Client: A lone methionine sits in this site, on a helix near a pair of leucines. The target is a DUF2795 domain-containing protein from Halococcus, and the binder is an antibody Fv.

Target sequence: MQEVKLGRIAPVLAELEYPISREAVVDQLGETTVLLADGKVNFGDLIDEANEETFDSHDSLLLETMNLLPRHAVGEPYQSEGEG

Starting Fv: VH: DVQLQESGPSLVKPSQTLSLTCSVTGDSVTRNLWSWIRKFPGNRLEYMGYVGSSGGAYYNPSLKSRISITRDTSKNQYYLDLNSVTTEDTATYYCANHRLFYWGQGTLVTVSA VL: DIVLTQSPATLSVTPGNSVSLSCRASQSVYIMLHWYQQKSHESPRLLIKYATQRESGIPSRFRGRGRGTRFRLSINSVETEDFGMYFCQQSLDLPWTFGGGTKLEIK

Folding the sequences together gives this model.
């Protein structure tokens, strides 16, 4: 189980090999928890809502991720200068 | 449609607390994160911080704990308090949604003796 | 903080001509870069989100491109209502930061 702050999701998605199917994204990252300011979302559940069956590039998957978040919207995790 | 409107004083004396209100219509202040941004003379924009759906907040480290962003869910408003202001805090202050896709009209606050 | 550097600072153009505005980031922001227009006495208006996506209601003469550290905003056939300030903004890392702006003015 991997936990990733939303602001750090882009490098995580850059490690995938593109083009990649939605199914393969869920297989590789479906147990990833995305940390938001006041909550969490499962990345697999988020991507299951995507209309696209295949993501041609890192940019296309990242864009779809950000677009899906408005439907489940919680913003960026708050940043502390130490312990929060 | 989401609309944001800033209100508060246009003139604040040095060392006082600058206090602004953002009124939100078309959405609940409890459902999203809400931001403050300011624009200095000379067109420099600075992201100040946000208040979250649970009432937690993020503050730009450059404001060194002078800043507080809070909300009142019964009034559907959120607030900026900036303590110990100087003339360097003269700016147009904007409220906006977290992603900065919707902005208020802005309010100019002048800090002057 | 991620620094965004916009160039040129001022761009003078005759209406009907095309222009291209530059924004460079001090580190990769992937596609997490947005463009705003601000006219005198108005709030910023979102033009382009995520480097290339035109916001609803924005004319097709506005086009964004780039990824990583190098981004451009193009305006084809500039119209008189297009004059004003243009800012880029990154949303990869907090605090979010803005470029210093490009003033688009009539030649």
């Amino acid at each position: 189980m991997q936990e990733v702050k939303l602001g750090r999701i882009a490098p995580v998605l850059a490690e995938l090999e593109y083009p990649i199917s939605r199914e393969a994204v869920v297989d590789q990252l479906g147990e990833t928890t995305v940390l938001l300011a006041d909550g969490k979302v499962n990345f697999g559940d988020l991507i299951d809502e995507a209309n696209e069956e295949t993501f041609d590039s890192h940019d296309s998957l990242l864009l779809e991720t950000m677009n899906l978040l408005p439907r489940h919207a919680v913003g960026e995790p708050y940043q502390s200068e130490g312990e929060g | 449609d989401v609309q944001l409107q800033e209100s508060g004083p246009s003139l604040v004396k040095p060392s006082q607390t600058l206090s602004l209100t953002c009124s939100v219509t078309g959405d609940s202040v409890t459902r999203n994160l809400w931001s403050w941004i300011r624009k200095f003379p000379g067109n420099r924009l600075e992201y100040m911080g946000y208040v979250g759906s649970s009432g937690g907040a993020y503050y730009n480290p450059s404001l060194k704990s002078r800043i507080s962003i809070t909300r009142d869910t019964s009034k559907n408003q959120y607030y900026l308090d900036l303590n110990s202001v100087t003339t360097e805090d003269t700016a147009t202050y904007y409220c906006a949604n977290h992603r900065l896709f919707y902005w208020g009209q802005g309010t100019l606050v002048t800090v002057s003796a | 903080d991620i620094v965004l550097t916009q160039s040129p600072a001022t761009l003078s153009v005759t209406p009907g001509n095309s222009v291209s505005l530059s924004c460079r980031a001090s580190q990769s922001v992937y596609i997490m870069l947005h463009w705003y227009q601000q006219k005198s006495h108005e709030s910023p208006r979102l033009l382009i989100k995520y480097a290339t996506q035109r916001e609803s209601g924005i004319p097709s003469r506005f086009r964004g491109r780039g990824r990583g550290t190098r981004f451009r905003l193009s305006i084809n056939s500039v119209e008189t209502e297009d004059f004003g300030m243009y800012f880029c903004q990154q949303s990869l890392d907090l605090p979010w930061t803005f470029g210093g702006g490009t003033k688009l003015e009539i030649k």

How do they meet?

Consultant: Every structure here is a computed model, and every binding outcome a prediction rather than a measurement. Numbering runs sequentially along each chain; H: and L: mark the antibody's heavy and light chains, and target residues have no prefix.

That methionine, M66, lies against L:M32 and L:Y50. Nearby, L:I31 covers D59, L62 and L63, and L:Y30 rests on A10, P11 and H58. The heavy chain reaches loops around D38 and G75. Each mutant is compared with the parent, the best design so far.

Client: What do H:N32D, H:G52A, H:R99Q and L:L94F do?

Consultant: The mutant ranks worse. In the parent, H:R99 in CDR-H3 hydrogen-bonds to the M66 backbone, while the other three only graze the target. Losing that bond could matter, but the mutant's placement is too uncertain to tell.

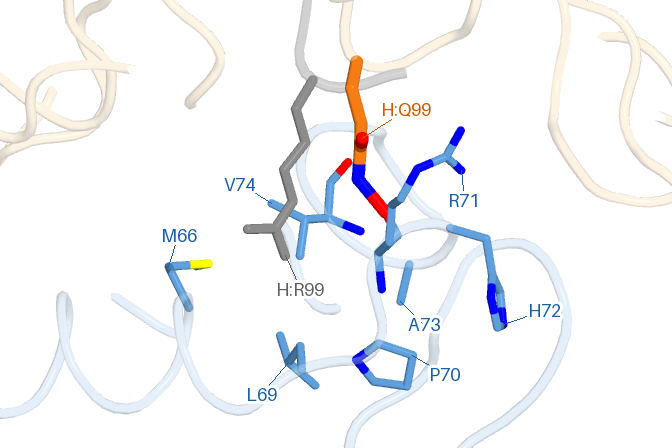
H:R99Q near M66, P70 and R71, with the old side chain gray, the new one orange and target residues blue. In every panel, a dashed line is a polar contact in that particular model; the discussion ignores those that don't recur across predictions.

Client: And H:N32D with H:L33A, H:S54N and L:S91V?

Consultant: Computed binding goes up, making this the parent. The antibody shifts: position H:33 leaves A37 and G75, H:54 loses its hydrogen bond to D38, and L:91 still has no lasting contact. H:D32 brushes R71, H:D27 gains a salt bridge to it, and H:Y50 meets V74. These gains may outweigh the losses, though no swap is isolated.

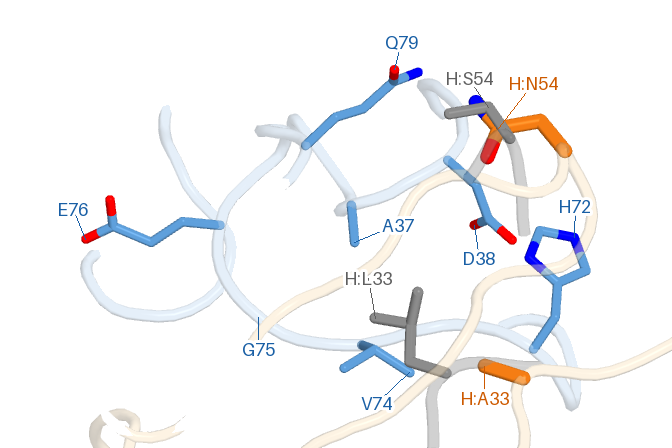
H:L33A and H:S54N with A37, D38, H72, V74 and G75.

Client: What about H:D27W and L:L92E?

Consultant: The predicted effect is strongly negative. Tryptophan cannot replace the salt bridge from H:D27 to R71, and glutamate puts a charge where L:L92 skims G7. Either could hurt; no reliable arrangement emerges to check.

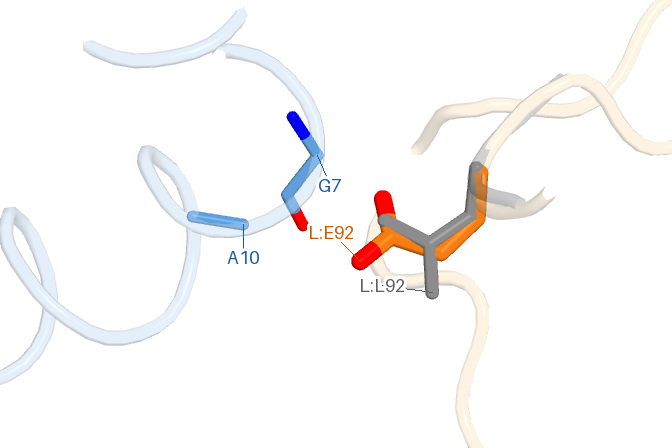
L:L92E near G7 and A10, with the mutant laid onto the parent's pose.

Client: How do H:S53M, H:G55S, L:Y30S and L:D93Y fare?

Consultant: They give a poorer predicted binder. Serine at L:30 in CDR-L1 gives up the tyrosine's packing against A10, P11 and H58, a plausible cost, and L:R67 stops packing against D59. H:M53 reaches H72 and bonds to D38 through its backbone, while H:S55 and L:Y93 add little contact.

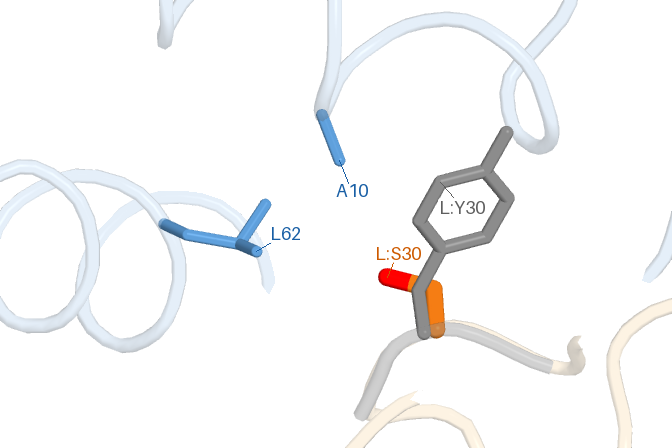
L:Y30S beside A10 and L62, with the parent laid onto the new pose.

Client: H:G56S together with L:D93Q?

Consultant: The ranking is essentially unchanged, so the parent stays. Neither new side chain holds onto the target, and an added hydrogen bond from H:Y50 to the G75 backbone brings no evident benefit.

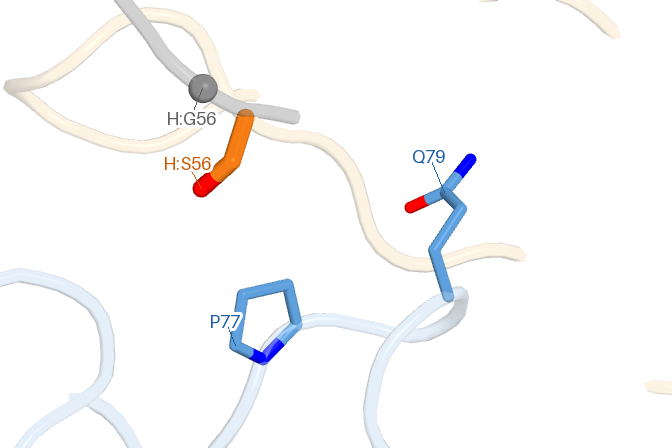
H:G56S near P77 and Q79.

Client: What happens with H:Y50E and L:Y30M?

Consultant: Computed binding drops sharply. Both swaps remove aromatic rings, one lying on V74 and the other across A10, P11 and H58. A carboxylate probably suits nonpolar V74 poorly, but the mutant has no dependable model.

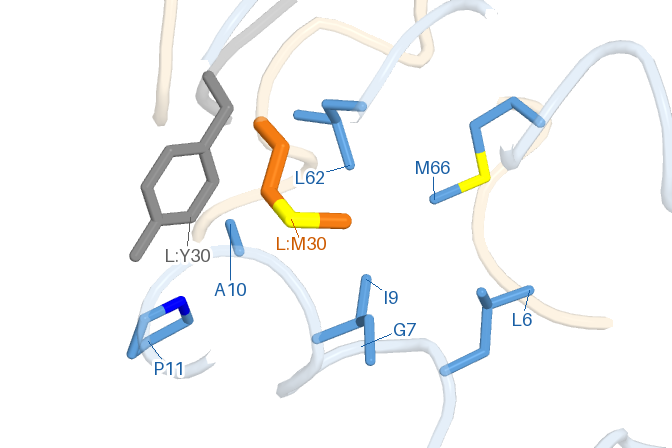
L:Y30M among A10, P11, L62 and M66.

Client: And H:A57N with L:Y30V?

Consultant: This one is predicted to bind more weakly. The antibody moves, H:57 loses its backbone hydrogen bond with S80, and L:V30 touches L62 instead of the tyrosine's partners. Valine may be too short to span that patch, although either swap could be responsible.

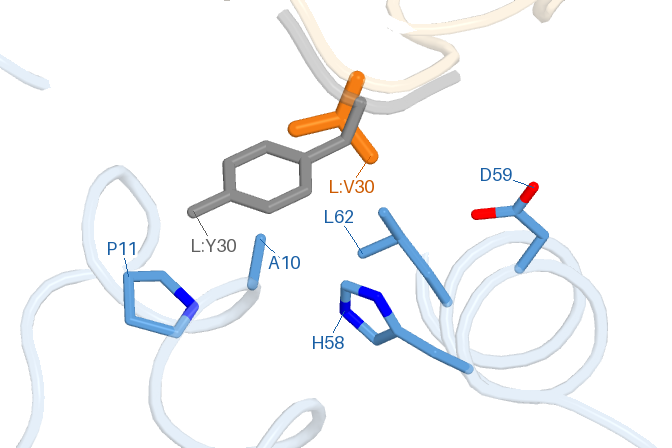
L:Y30V with A10, P11, H58 and L62.

Client: Suppose the swaps are H:G52L and H:A57W?

Consultant: The predicted effect is about neutral, and neither is kept. In CDR-H2, H:L52 now reaches A37 and V74, while H:W57 trades the S80 backbone bond for contact with E81. H:D32 gains a salt bridge to R71, but H:S53 loses its bond to D38, so gains and losses may cancel.

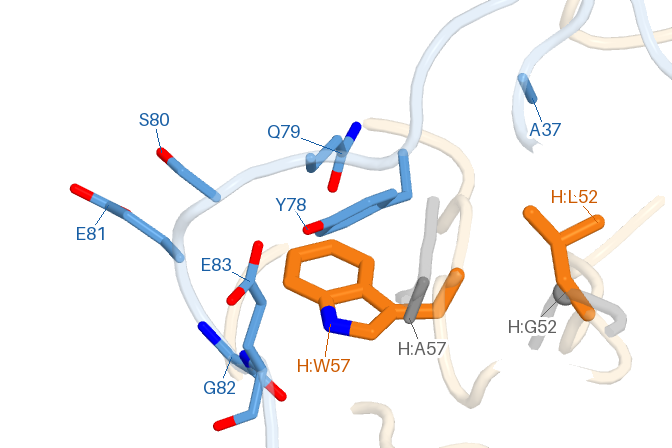
H:A57W and H:G52L near A37, S80 and E81.

Client: What of H:R31S and H:N54S?

Consultant: Computed binding stays about level, leaving the parent in place. Light contacts with H72 and D38 give way to hydrogen bonds, from the H:S31 backbone to R71 and from H:S54 to D38. Such bonds compete with water, which may explain the lack of gain.

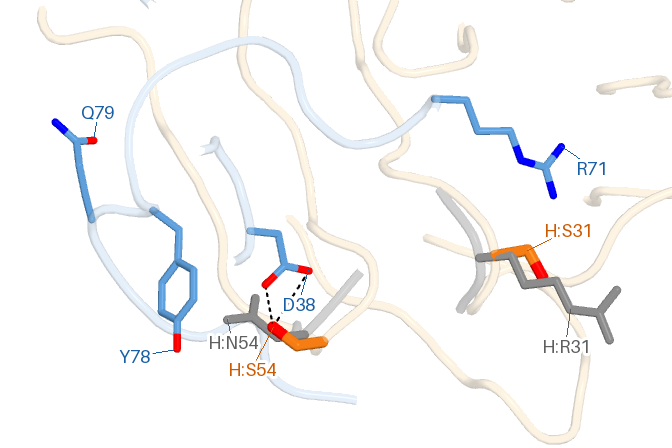
H:N54S and H:R31S with D38 and R71.

Client: How about L:I31V and L:Y50V?

Consultant: That mutant ranks far worse. The parent's isoleucine and tyrosine together cover D59, L62, L63 and M66. Valines remain hydrophobic but presumably leave this helix face underfilled; where the mutant would sit is unresolved.

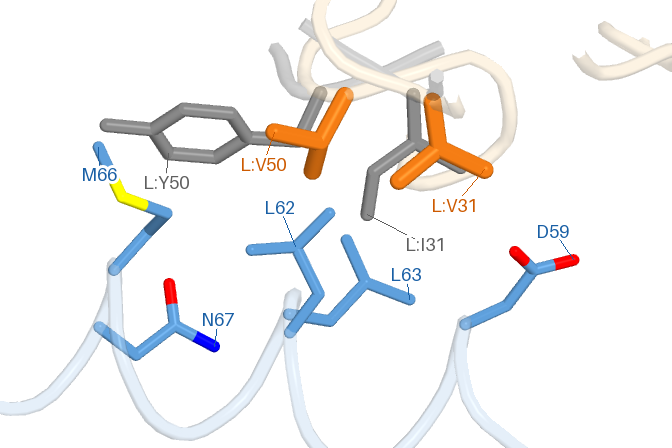
L:I31V and L:Y50V beside D59, L62, L63 and M66.

Client: What do L:T52I and L:L94Y do?

Consultant: They make a better predicted binder, and both carry forward. In CDR-L3, L:Y94 lies against G75 and E76, where leucine only grazes E76. Glycine leaves the backbone accessible, which may suit a flat ring. L:I52 also edges up to L63, and H:T70 meets E83, so the credit cannot be assigned.

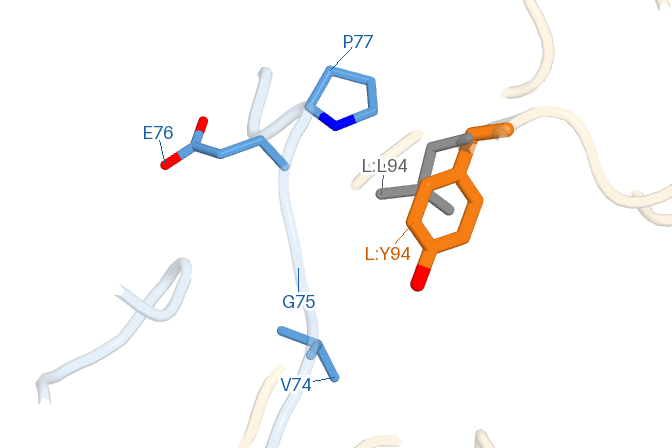
L:L94Y alongside V74, G75, E76 and P77.

Client: And H:Y50L with H:A57Y?

Consultant: This mutant is predicted to bind more tightly and becomes the parent. H:L50 keeps V74 and adds Y78, consistent with a nonpolar side chain sufficing there. H:Y57 loses the backbone bond to S80 but keeps the one to Q79, and now lies against both residues. H:N54 gains a backbone bond with E83 as H:T70 lets go. Together, the swaps seem to fit CDR-H2 more closely to the target's tail.

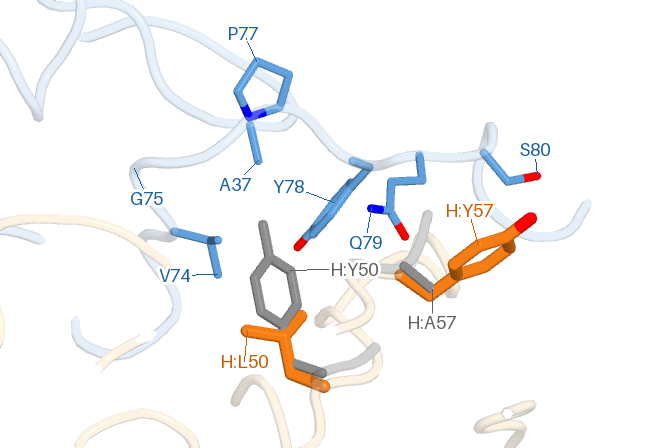
H:A57Y and H:Y50L with V74, Y78, Q79 and S80.

Client: What about H:Y59R and L:Y94I?

Consultant: Computed binding goes down. H:R59 retains the backbone bond to Q79 and bonds to it further, yet L:I94 holds E76 without G75. Losing the ring's coverage is a possible cause.

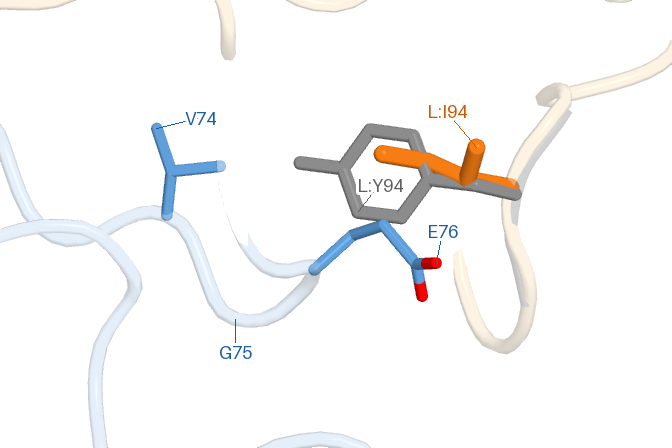
L:Y94I next to V74, G75 and E76.

Client: How does H:S53M with H:Y57L compare?

Consultant: It ranks worse. H:53 touches H72 either way, while H:L57 packs toward S80 and G82 rather than Q79. Despite new bonds to S80 and from H:D32 to R71, H:N54 loses Y78 and E83, and H:R31 loses its bond to R71. The cost may lie in these disturbed neighbors.

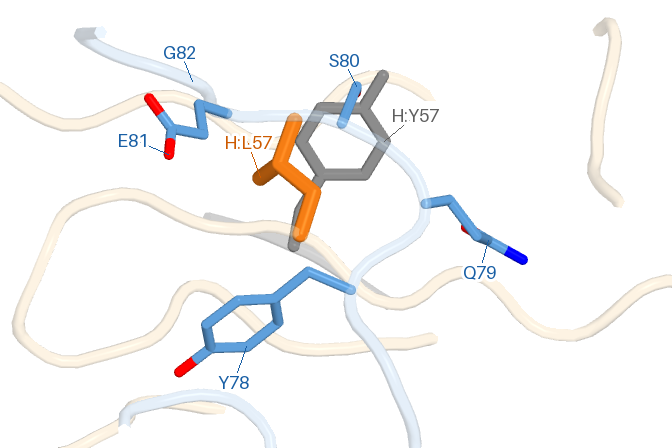
H:Y57L near Q79, S80 and G82.

Client: And H:D27L, H:G55R, H:Y58F and L:Y94L?

Consultant: The result is a much poorer predicted binder. H:L27 still touches R71 but cannot pair with its charge. H:F58 loses E76, L:L94 loses G75, and H:R55 finds no stable partner. Heavy-chain packing against H72 and V74 also suffers, so several losses probably add up.

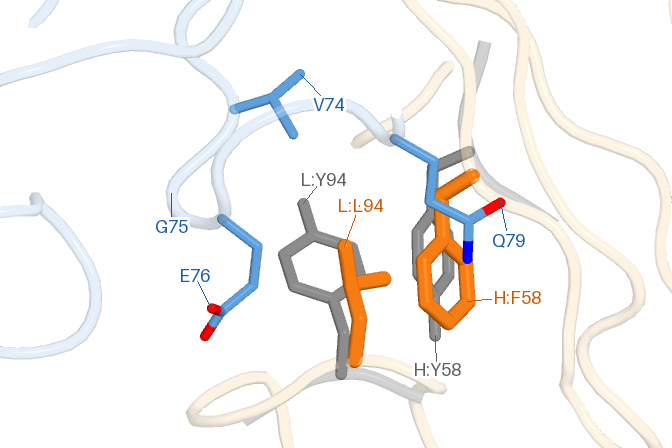
L:Y94L and H:Y58F with G75, E76 and Q79.

Client: What comes of H:D32R and H:Y59F?

Consultant: The mutant is predicted to bind far more weakly. H:32 moves from R71 to H72, and H:59 loses its backbone bond to Q79. The antibody shifts, breaking the H:D27 salt bridge and bringing positive L:K49 near R71. Repulsion between the new arginine and R71 is a reasonable, unproven explanation.

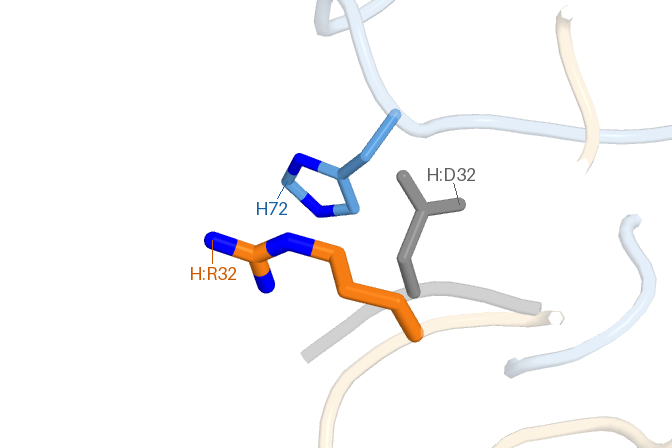
H:D32R beside H72, with the parent laid onto the new pose.

Client: Which design is best overall?

Consultant: The parent carrying H:N32D, H:L33A, H:Y50L, H:S54N, H:A57Y, L:T52I, L:S91V and L:L94Y. It ranks far better than the start, and its interface is modeled with confidence.

Its sequence: VH: DVQLQESGPSLVKPSQTLSLTCSVTGDSVTRDAWSWIRKFPGNRLEYMGLVGSNGGYYYNPSLKSRISITRDTSKNQYYLDLNSVTTEDTATYYCANHRLFYWGQGTLVTVSA VL: DIVLTQSPATLSVTPGNSVSLSCRASQSVYIMLHWYQQKSHESPRLLIKYAIQRESGIPSRFRGRGRGTRFRLSINSVETEDFGMYFCQQVLDYPWTFGGGTKLEIK

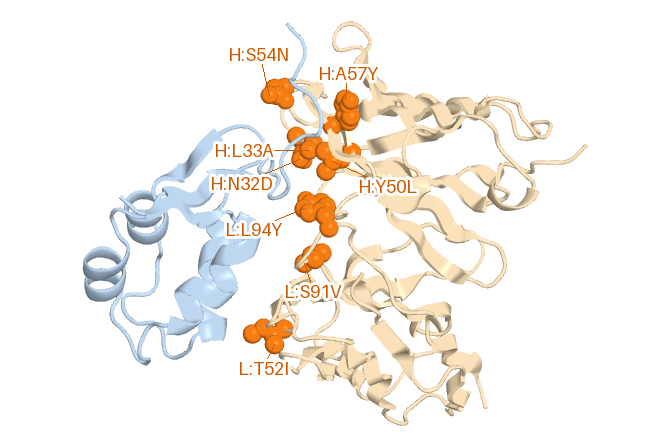
The whole final complex, with the target pale blue, the binder pale orange and side chains that differ from the start as orange spheres.

Client: So what does this target want from a binder?

Consultant: On the helices, the predictions favor substantial hydrophobic side chains: L:Y30 over A10, P11 and H58, and L:I31, L:M32 and L:Y50 across L62, L63 and M66, with L:R67 pairing with D59. Around the target's R71, they favor acidic residues at H:27 and H:32. Along the following loop, they favor a nonpolar residue at H:50 against V74, and tyrosines at L:94, H:57 and H:58 covering G75, E76, Q79 and S80.

They disfavor shrinking L:30, L:31 or L:50, charging H:50, removing the acid at H:27, placing a positive charge at H:32, or replacing the L:94 ring with an aliphatic side chain. Extra hydrogen bonds do not reliably improve the ranking. Because every mutant combines swaps, each single-position preference remains an inference.